# Substitutions in a minibinder against 5-hydroxyisourate hydrolase

The target was 5-hydroxyisourate hydrolase from Dikarya.

Target sequence: MSQPSSASQRLETITAHMATTPAEKPPVTCHVLDTTIGRPASDIKCTLLQFPEGKLGIEATADELATGTTNQDGRVTSWSGEKLKLQDGAVYKIRFEVEEYFKRSGQETFFPFVEITFRVRSTQEHYHVPLLLAGWSYSTYRGS

Starting minibinder: GNISDEAAEANLAADEALLKEMSKDGFRITSIERLSEKSDAYLISFETKKGVFFEIFIANEKMGEAVIELAKKYQ

The predicted pose of the binder on its target:
Amino acid sequence: MSQPSSASQRLETITAHMATTPAEKPPVTCHVLDTTIGRPASDIKCTLLQFPEGKLGIEATADELATGTTNQDGRVTSWSGEKLKLQDGAVYKIRFEVEEYFKRSGQETFFPFVEITFRVRSTQEHYHVPLLLAGWSYSTYRGS
Amino acid sequence: GNISDEAAEANLAADEALLKEMSKDGFRITSIERLSEKSDAYLISFETKKGVFFEIFIANEKMGEAVIELAKKYQ
């Protein structure tokens, strides 16, 4: 296992990013960390979409609910339009427009976009959707 | 698919840093999926001892195999 300073820097940055508290409380927030450089990924357009009730097959099409853009901390803490209301049991996804981000940061990526799909079990809870992003891999985790 | 050596090394280092962070709580690999016969992609799923579930999607066969070996090392 290599222990060079850049690996330690990435670990420290991931640790700090994962420890930060959410700044806002709309029913859904998300954030993006660029793990290849260890920095928040800012100015990424994100779209929140909802799948129609009972339709999740291969041909299902989700409808756009709202858009947001990651801030300098890599977070979307507010969404476009009017009050965002979610539905118990409904399924949503967030589409992250990562290709433009990689282009302007001088990096290559396999991904034209990344989507994370999740179910809202209770609208009384807040849903935070993290994206840990690299050019050929990404990660998400379920935590509150 | 011609990823540069530098980009591959940076991507693998990023995945390793995530695994090291998650290993602080302890984790186990819950599944390893090759997403289809046509795909070079892996999806690796994990659960920490604190009940956090996480997944790593890797869109490259060689990187995915390397990440699997690292995951086994840190498990």

All structures and binding effects here were computed, and only experiments could confirm them.

## 1. I58T

Ile58, in the binder's third strand, packed against target Ser137. Threonine was expected to reduce affinity sharply, and the starting sequence remained the working design. The variant had no reliable docked position. Threonine keeps isoleucine's branching but adds a hydroxyl, which may have been costly at a site suited to hydrocarbon.

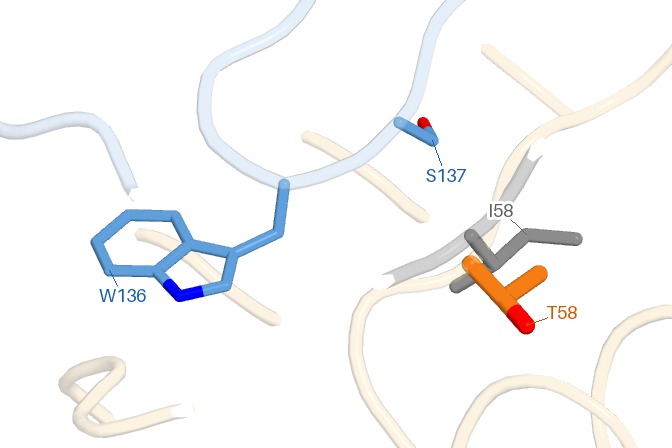
I58T laid onto the earlier design's pose, with the old side chain gray, the new one orange, and target Trp136 and Ser137 blue. Each close-up shows one of several predicted models, with close polar atoms joined by dashes; only those that persist from model to model count as bonds in the text.

## 2. N2G/I3P/E21K

In the binder's N-terminal loop, Asn2 had no stable contact and Ile3 rested on target Trp136. Glu21, in the first helix, touched target Ile14 and hydrogen-bonded to Thr15.

The variant ranked higher and became the working design. Gly2 grazed target Glu108 and Trp136, while Pro3 preserved the Trp136 packing. Lys21 lay against target Leu11 and Thr15 and formed a salt bridge with Glu12. That charge pairing or proline's rigidity may have helped, but neither was tested alone.

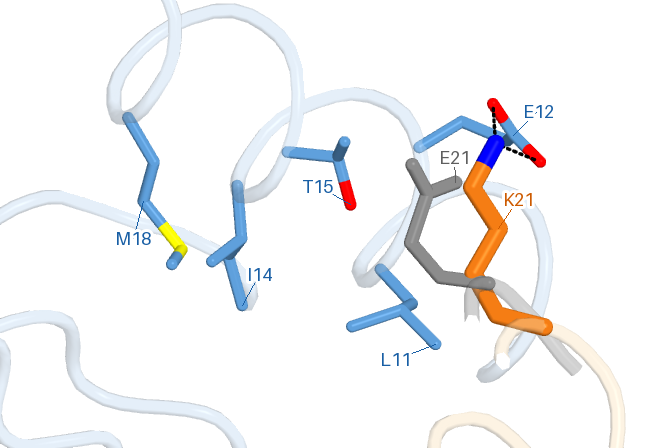
E21K with target Leu11, Glu12, Ile14, Thr15 and Met18.

## 3. A14T/G51E

Binder Ala14, in the first helix, packed on target Thr35, and Gly51, in the third strand, made a backbone hydrogen bond with target Ser144. The pair ranked far lower and was dropped.

Thr14 reached target Ile14, Thr35 and Leu132, but the binder shifted. Glu51 had no lasting contact, and binder Asn11 lost its hydrogen bonds to target Gly135, Trp136 and Ser137. Enlarging either small residue could have disturbed the fit.

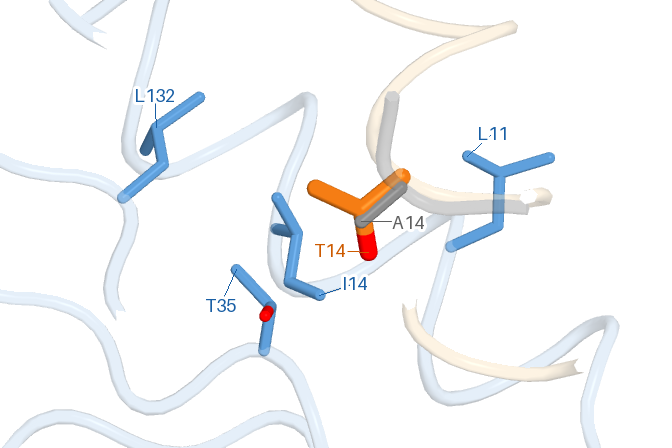
A14T, with the old binder laid onto the new pose, beside target Leu11, Ile14, Thr35 and Leu132.

## 4. F57L

Phe57, in the binder's third strand, packed against target Phe111 and Tyr138 and paired with the Tyr138 backbone. A large drop in affinity was expected with leucine, which was not kept. Leu57 retained all these partners, so the contacts alone did not explain the drop. A flat ring probably fitted the two target aromatics more closely than a smaller, branched chain.

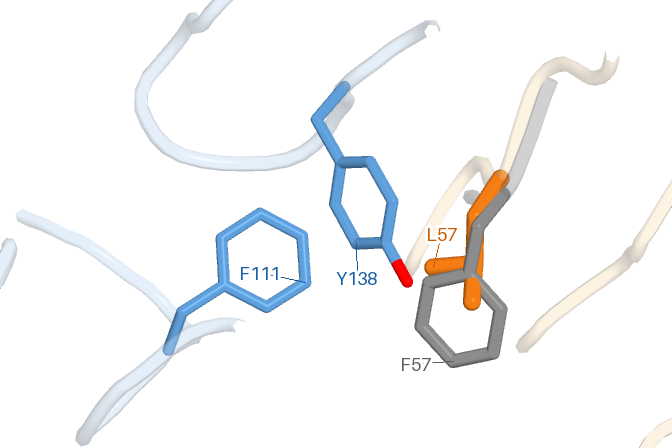
F57L beside target Phe111 and Tyr138.

## 5. N11I/A13L/K21D

All three sites lay in the binder's first helix. Asn11 hydrogen-bonded to target Ser137 and the backbone of Gly135 and Trp136, Ala13 brushed target Ala7, and Lys21 touched target Leu11, Thr15 and Glu12.

This variant ranked lower and was set aside. Ile11 packed on target Ala134 and Trp136, but its side chain could not hydrogen-bond. Leu13 found no steady partner, and Asp21 only skimmed target Thr15. The lost polar interactions were a plausible cause.

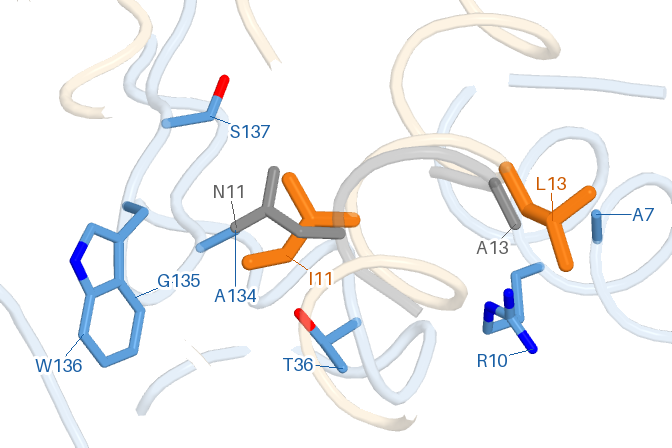
N11I/A13L near target Ala7, Ala134, Gly135, Trp136 and Ser137.

## 6. N11Q/A14M/K20M

In the same helix, Asn11 bonded to target Gly135, Trp136 and Ser137, Ala14 met target Thr35, and Lys20 had no consistent contact. Replacing them was expected to reduce affinity greatly, so the working design stood. No dependable complex emerged. Glutamine's extra carbon may have misplaced the amide, or methionine may have crowded position 14.

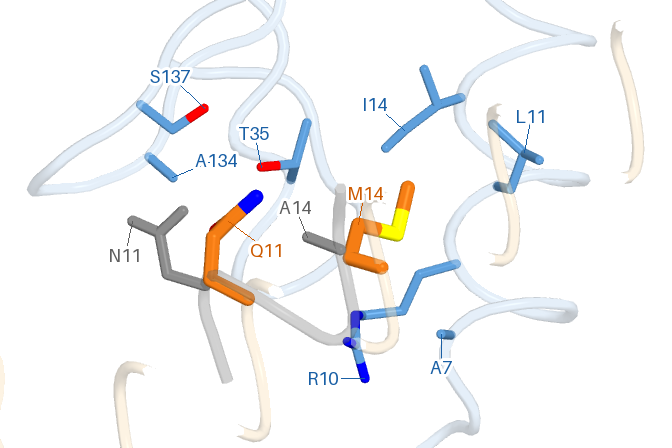
N11Q/A14M among target Leu11, Ile14, Thr35, Ala134 and Ser137.

## 7. A17I/F53Y

Ala17, in the binder's first helix, touched target Ala7 and Leu11. Phe53, in the third strand, packed on target Arg142 and Ser144 and paired with the Arg142 backbone.

The ranking was essentially unchanged, and neither substitution was retained. Ile17 made no steady contact, while Tyr53 kept both interactions with Arg142. The lost contacts may have been peripheral.

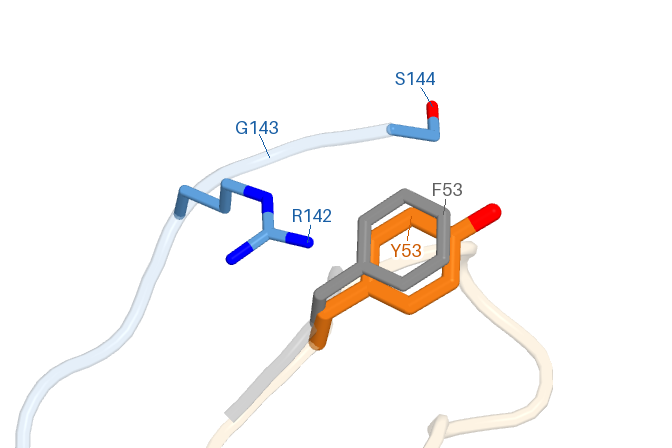
F53Y alongside target Arg142, Gly143 and Ser144.

## 8. K21N/M22L

In the binder's first helix, Lys21 packed on target Leu11 and Thr15 and paired with Glu12, whereas Met22 had no persistent contact. Together the substitutions were expected to enhance affinity, and both entered the working design.

Asn21 only brushed target Thr15, Leu22 stayed off the target, and binder Ala7 gained packing on target Glu108. The contacts did not readily explain the gain, though the salt bridge appeared dispensable.

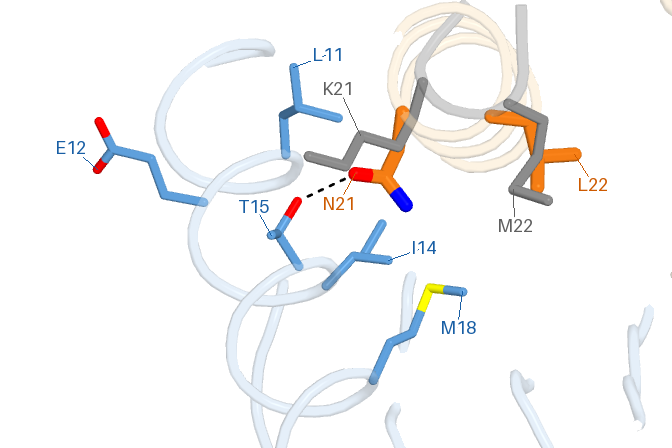
K21N/M22L facing target Leu11, Glu12, Ile14, Thr15 and Met18.

## 9. I58V

Binder Ile58 still rested against target Ser137. With valine the design ranked about the same, and isoleucine stayed. Val58 kept the contact. Because valine and threonine are similar in size and shape, the earlier threonine result probably reflected polarity more than lost bulk.

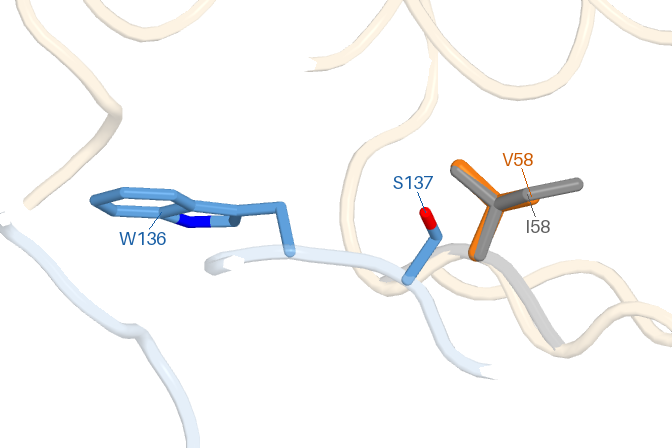
I58V next to target Trp136 and Ser137.

## 10. P3D/L18F

Binder Pro3 lay on target Trp136, and Leu18, in the first helix, packed against target Leu132. The variant ranked much lower and was discarded. Its placement on the target was uncertain. Aspartate may have been a poor partner for the tryptophan ring, or phenylalanine too bulky for the space beside Leu132.

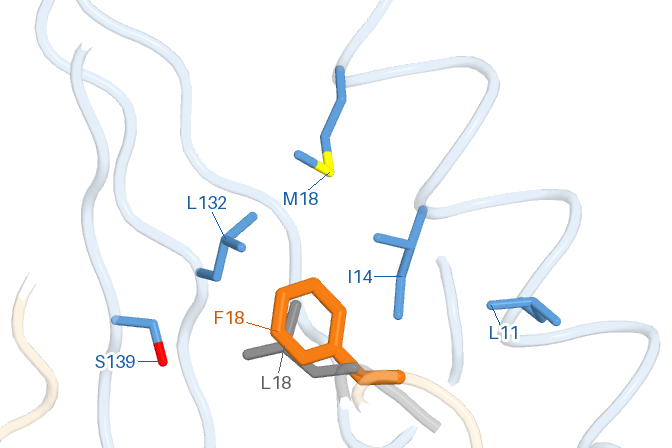
L18F laid onto the earlier design's pose, near target Leu11, Ile14, Met18, Leu132 and Ser139.

## 11. N21H/A59Q

Binder Asn21 lightly touched target Thr15. Ala59, in the loop after the third strand, packed on target Phe110 and Phe111 and paired with the Trp136 backbone. These substitutions were expected to reduce affinity substantially and were not adopted.

His21 packed on target Leu11, Thr15 and Met18 and hydrogen-bonded to Thr15, while Gln59 kept alanine's partners. The added contacts thus brought no net benefit. A polar amide against two phenylalanines was one possible cost.

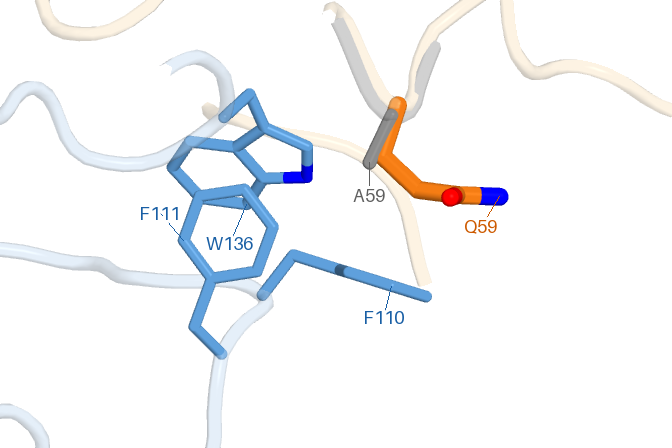
A59Q against target Phe110, Phe111 and Trp136.

## 12. P3M/D15N/F54N

Binder Pro3 touched target Trp136, and Asp15, in the first helix, hydrogen-bonded to target Ser137. Phe54, in the third strand, covered target Leu132, Ser139 and Tyr141.

Ranking far lower, the variant left the working design unchanged. It could not be placed with confidence. Exchanging a broad hydrophobic ring for a small amide at position 54 was a likely cost, although the other substitutions may have contributed.

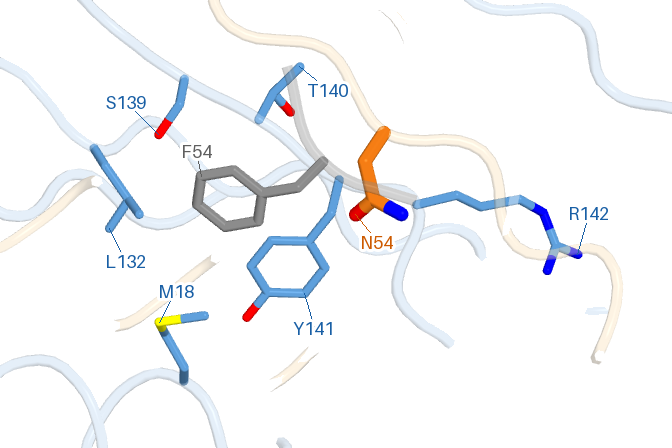
F54N with target Met18, Leu132, Ser139 and Tyr141.

## 13. A14N

The methyl group of binder Ala14 sat against target Thr35. Asparagine alone was expected to reduce affinity steeply, so alanine remained.

Asn14 added a hydrogen bond to the Thr35 backbone, but bonds from binder Ser4 to target Glu108 and from binder Asn11 to target Gly135 disappeared. A larger side chain probably pushed the helix out of place, consistent with the variants carrying threonine or methionine here.

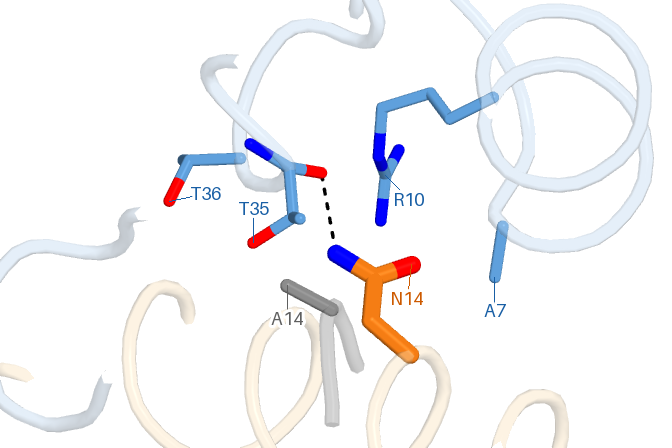
A14N near target Ala7, Arg10, Thr35 and Thr36.

## 14. L18I/N21D/F53D

Binder Leu18 packed on target Leu132, Asn21 grazed target Thr15, and Phe53 paired with the backbone of target Arg142. The combination ranked much lower and was abandoned.

Ile18 and Asp53 kept those interactions, while Asp21 had no stable partner, so the contacts explained little. Aspartate favors strands poorly, and isoleucine is less suited to helices than leucine, so the binder's own fold may have suffered.

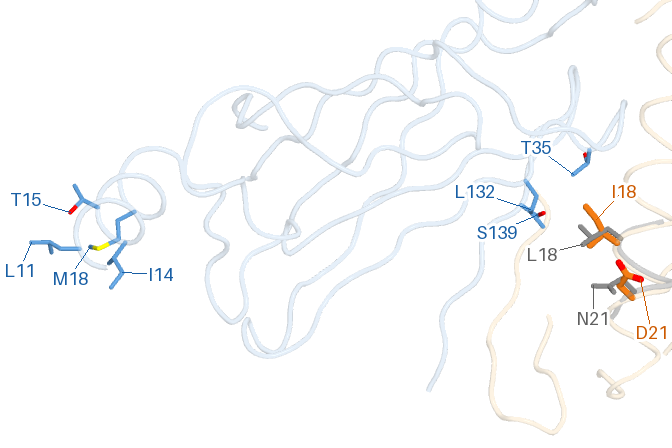
L18I/N21D opposite target Leu11, Ile14, Thr15, Met18 and Leu132.

## 15. F54I/E55D

In the binder's third strand, Phe54 packed on target Leu132, Ser139 and Tyr141, and Glu55 paired with the backbone of target Thr140. Little change in affinity was expected, and the variant was not carried forward.

Ile54 touched only Tyr141, and Asp55 preserved the backbone pairing. A nonpolar side chain apparently sufficed at position 54, and a bond made through the backbone could survive a shorter side chain at 55.

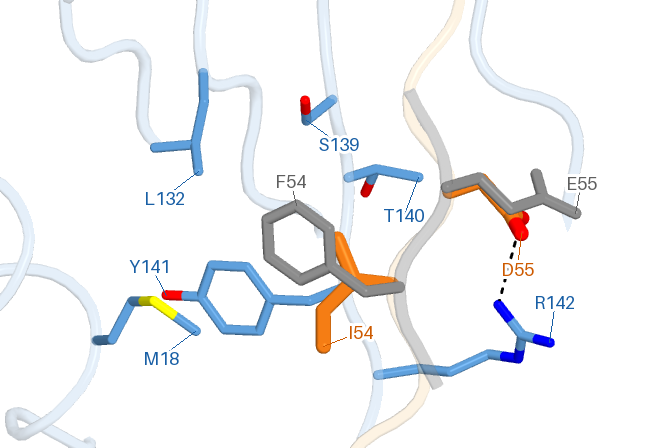
F54I/E55D along target Leu132, Ser139, Thr140 and Tyr141.

## 16. F53W/F57V/I58R

Along the same strand, Phe53 paired with target Arg142, Phe57 packed on target Phe111 and Tyr138, and Ile58 met target Ser137. This variant ranked far below the working design and was dropped. No convincing bound arrangement was found. Losing the ring at 57 and the nonpolar character at 58 both echoed earlier losses, though no single substitution could be blamed.

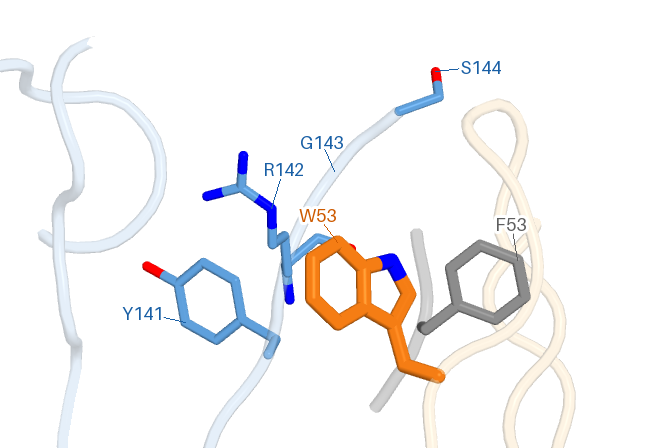
F53W laid onto the earlier design's pose, beside target Tyr141, Arg142, Gly143 and Ser144.

## 17. M63L

Met63, in the binder's second helix, packed against target Trp136. Leucine was expected to enhance affinity and joined the working design. Leu63 kept the same partner. Being less flexible than methionine, it may have given up less freedom on settling against the tryptophan ring.

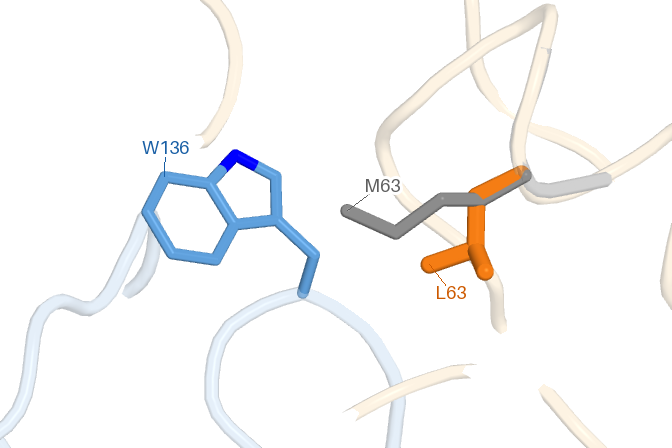
M63L against target Trp136.

## The final design and what the target favors

The last variant was the best overall and ranked far higher than the start, carrying N2G/I3P/E21N/M22L/M63L.

Final minibinder: GGPSDEAAEANLAADEALLKNLSKDGFRITSIERLSEKSDAYLISFETKKGVFFEIFIANEKLGEAVIELAKKYQ

Its interface was confidently predicted. In this model, binder Asn21 packed on target Leu11 and Ile14 and hydrogen-bonded to Thr15.

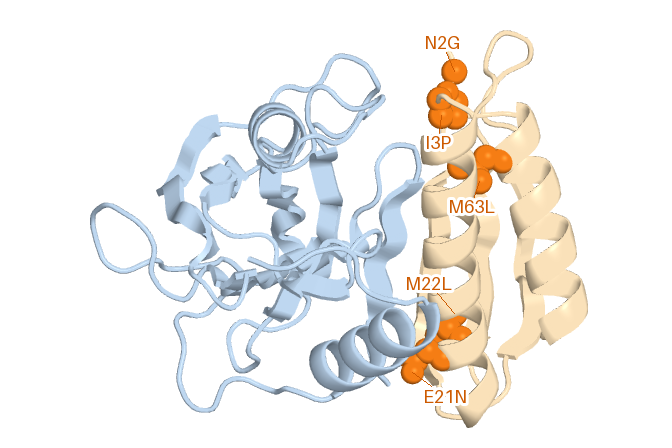
The final complex, with the target pale blue, the binder pale orange and side chains that differ from the start as orange spheres.

The predictions favored a binder that paired backbone to backbone with target Trp136, Tyr138, Thr140 and Arg142, through positions 59, 57, 55 and 53. Along this stretch they preferred phenylalanine at 57 and isoleucine or valine at 58. Less certainly, they favored alanine at 59 and hydrophobic residues at 53 and 54. Target Trp136 was best served by nonpolar neighbors, with leucine at binder position 63 and proline at 3.

In the binder's first helix, the models favored a small alanine at 14. They also supported keeping the hydrogen bonds of Asn11 and Asp15 around target Ser137, and Leu18 against target Leu132, although these three were changed only in combinations. The substitutions to avoid were those that added bulk at 14, removed the ring at 57 or introduced polarity at 58.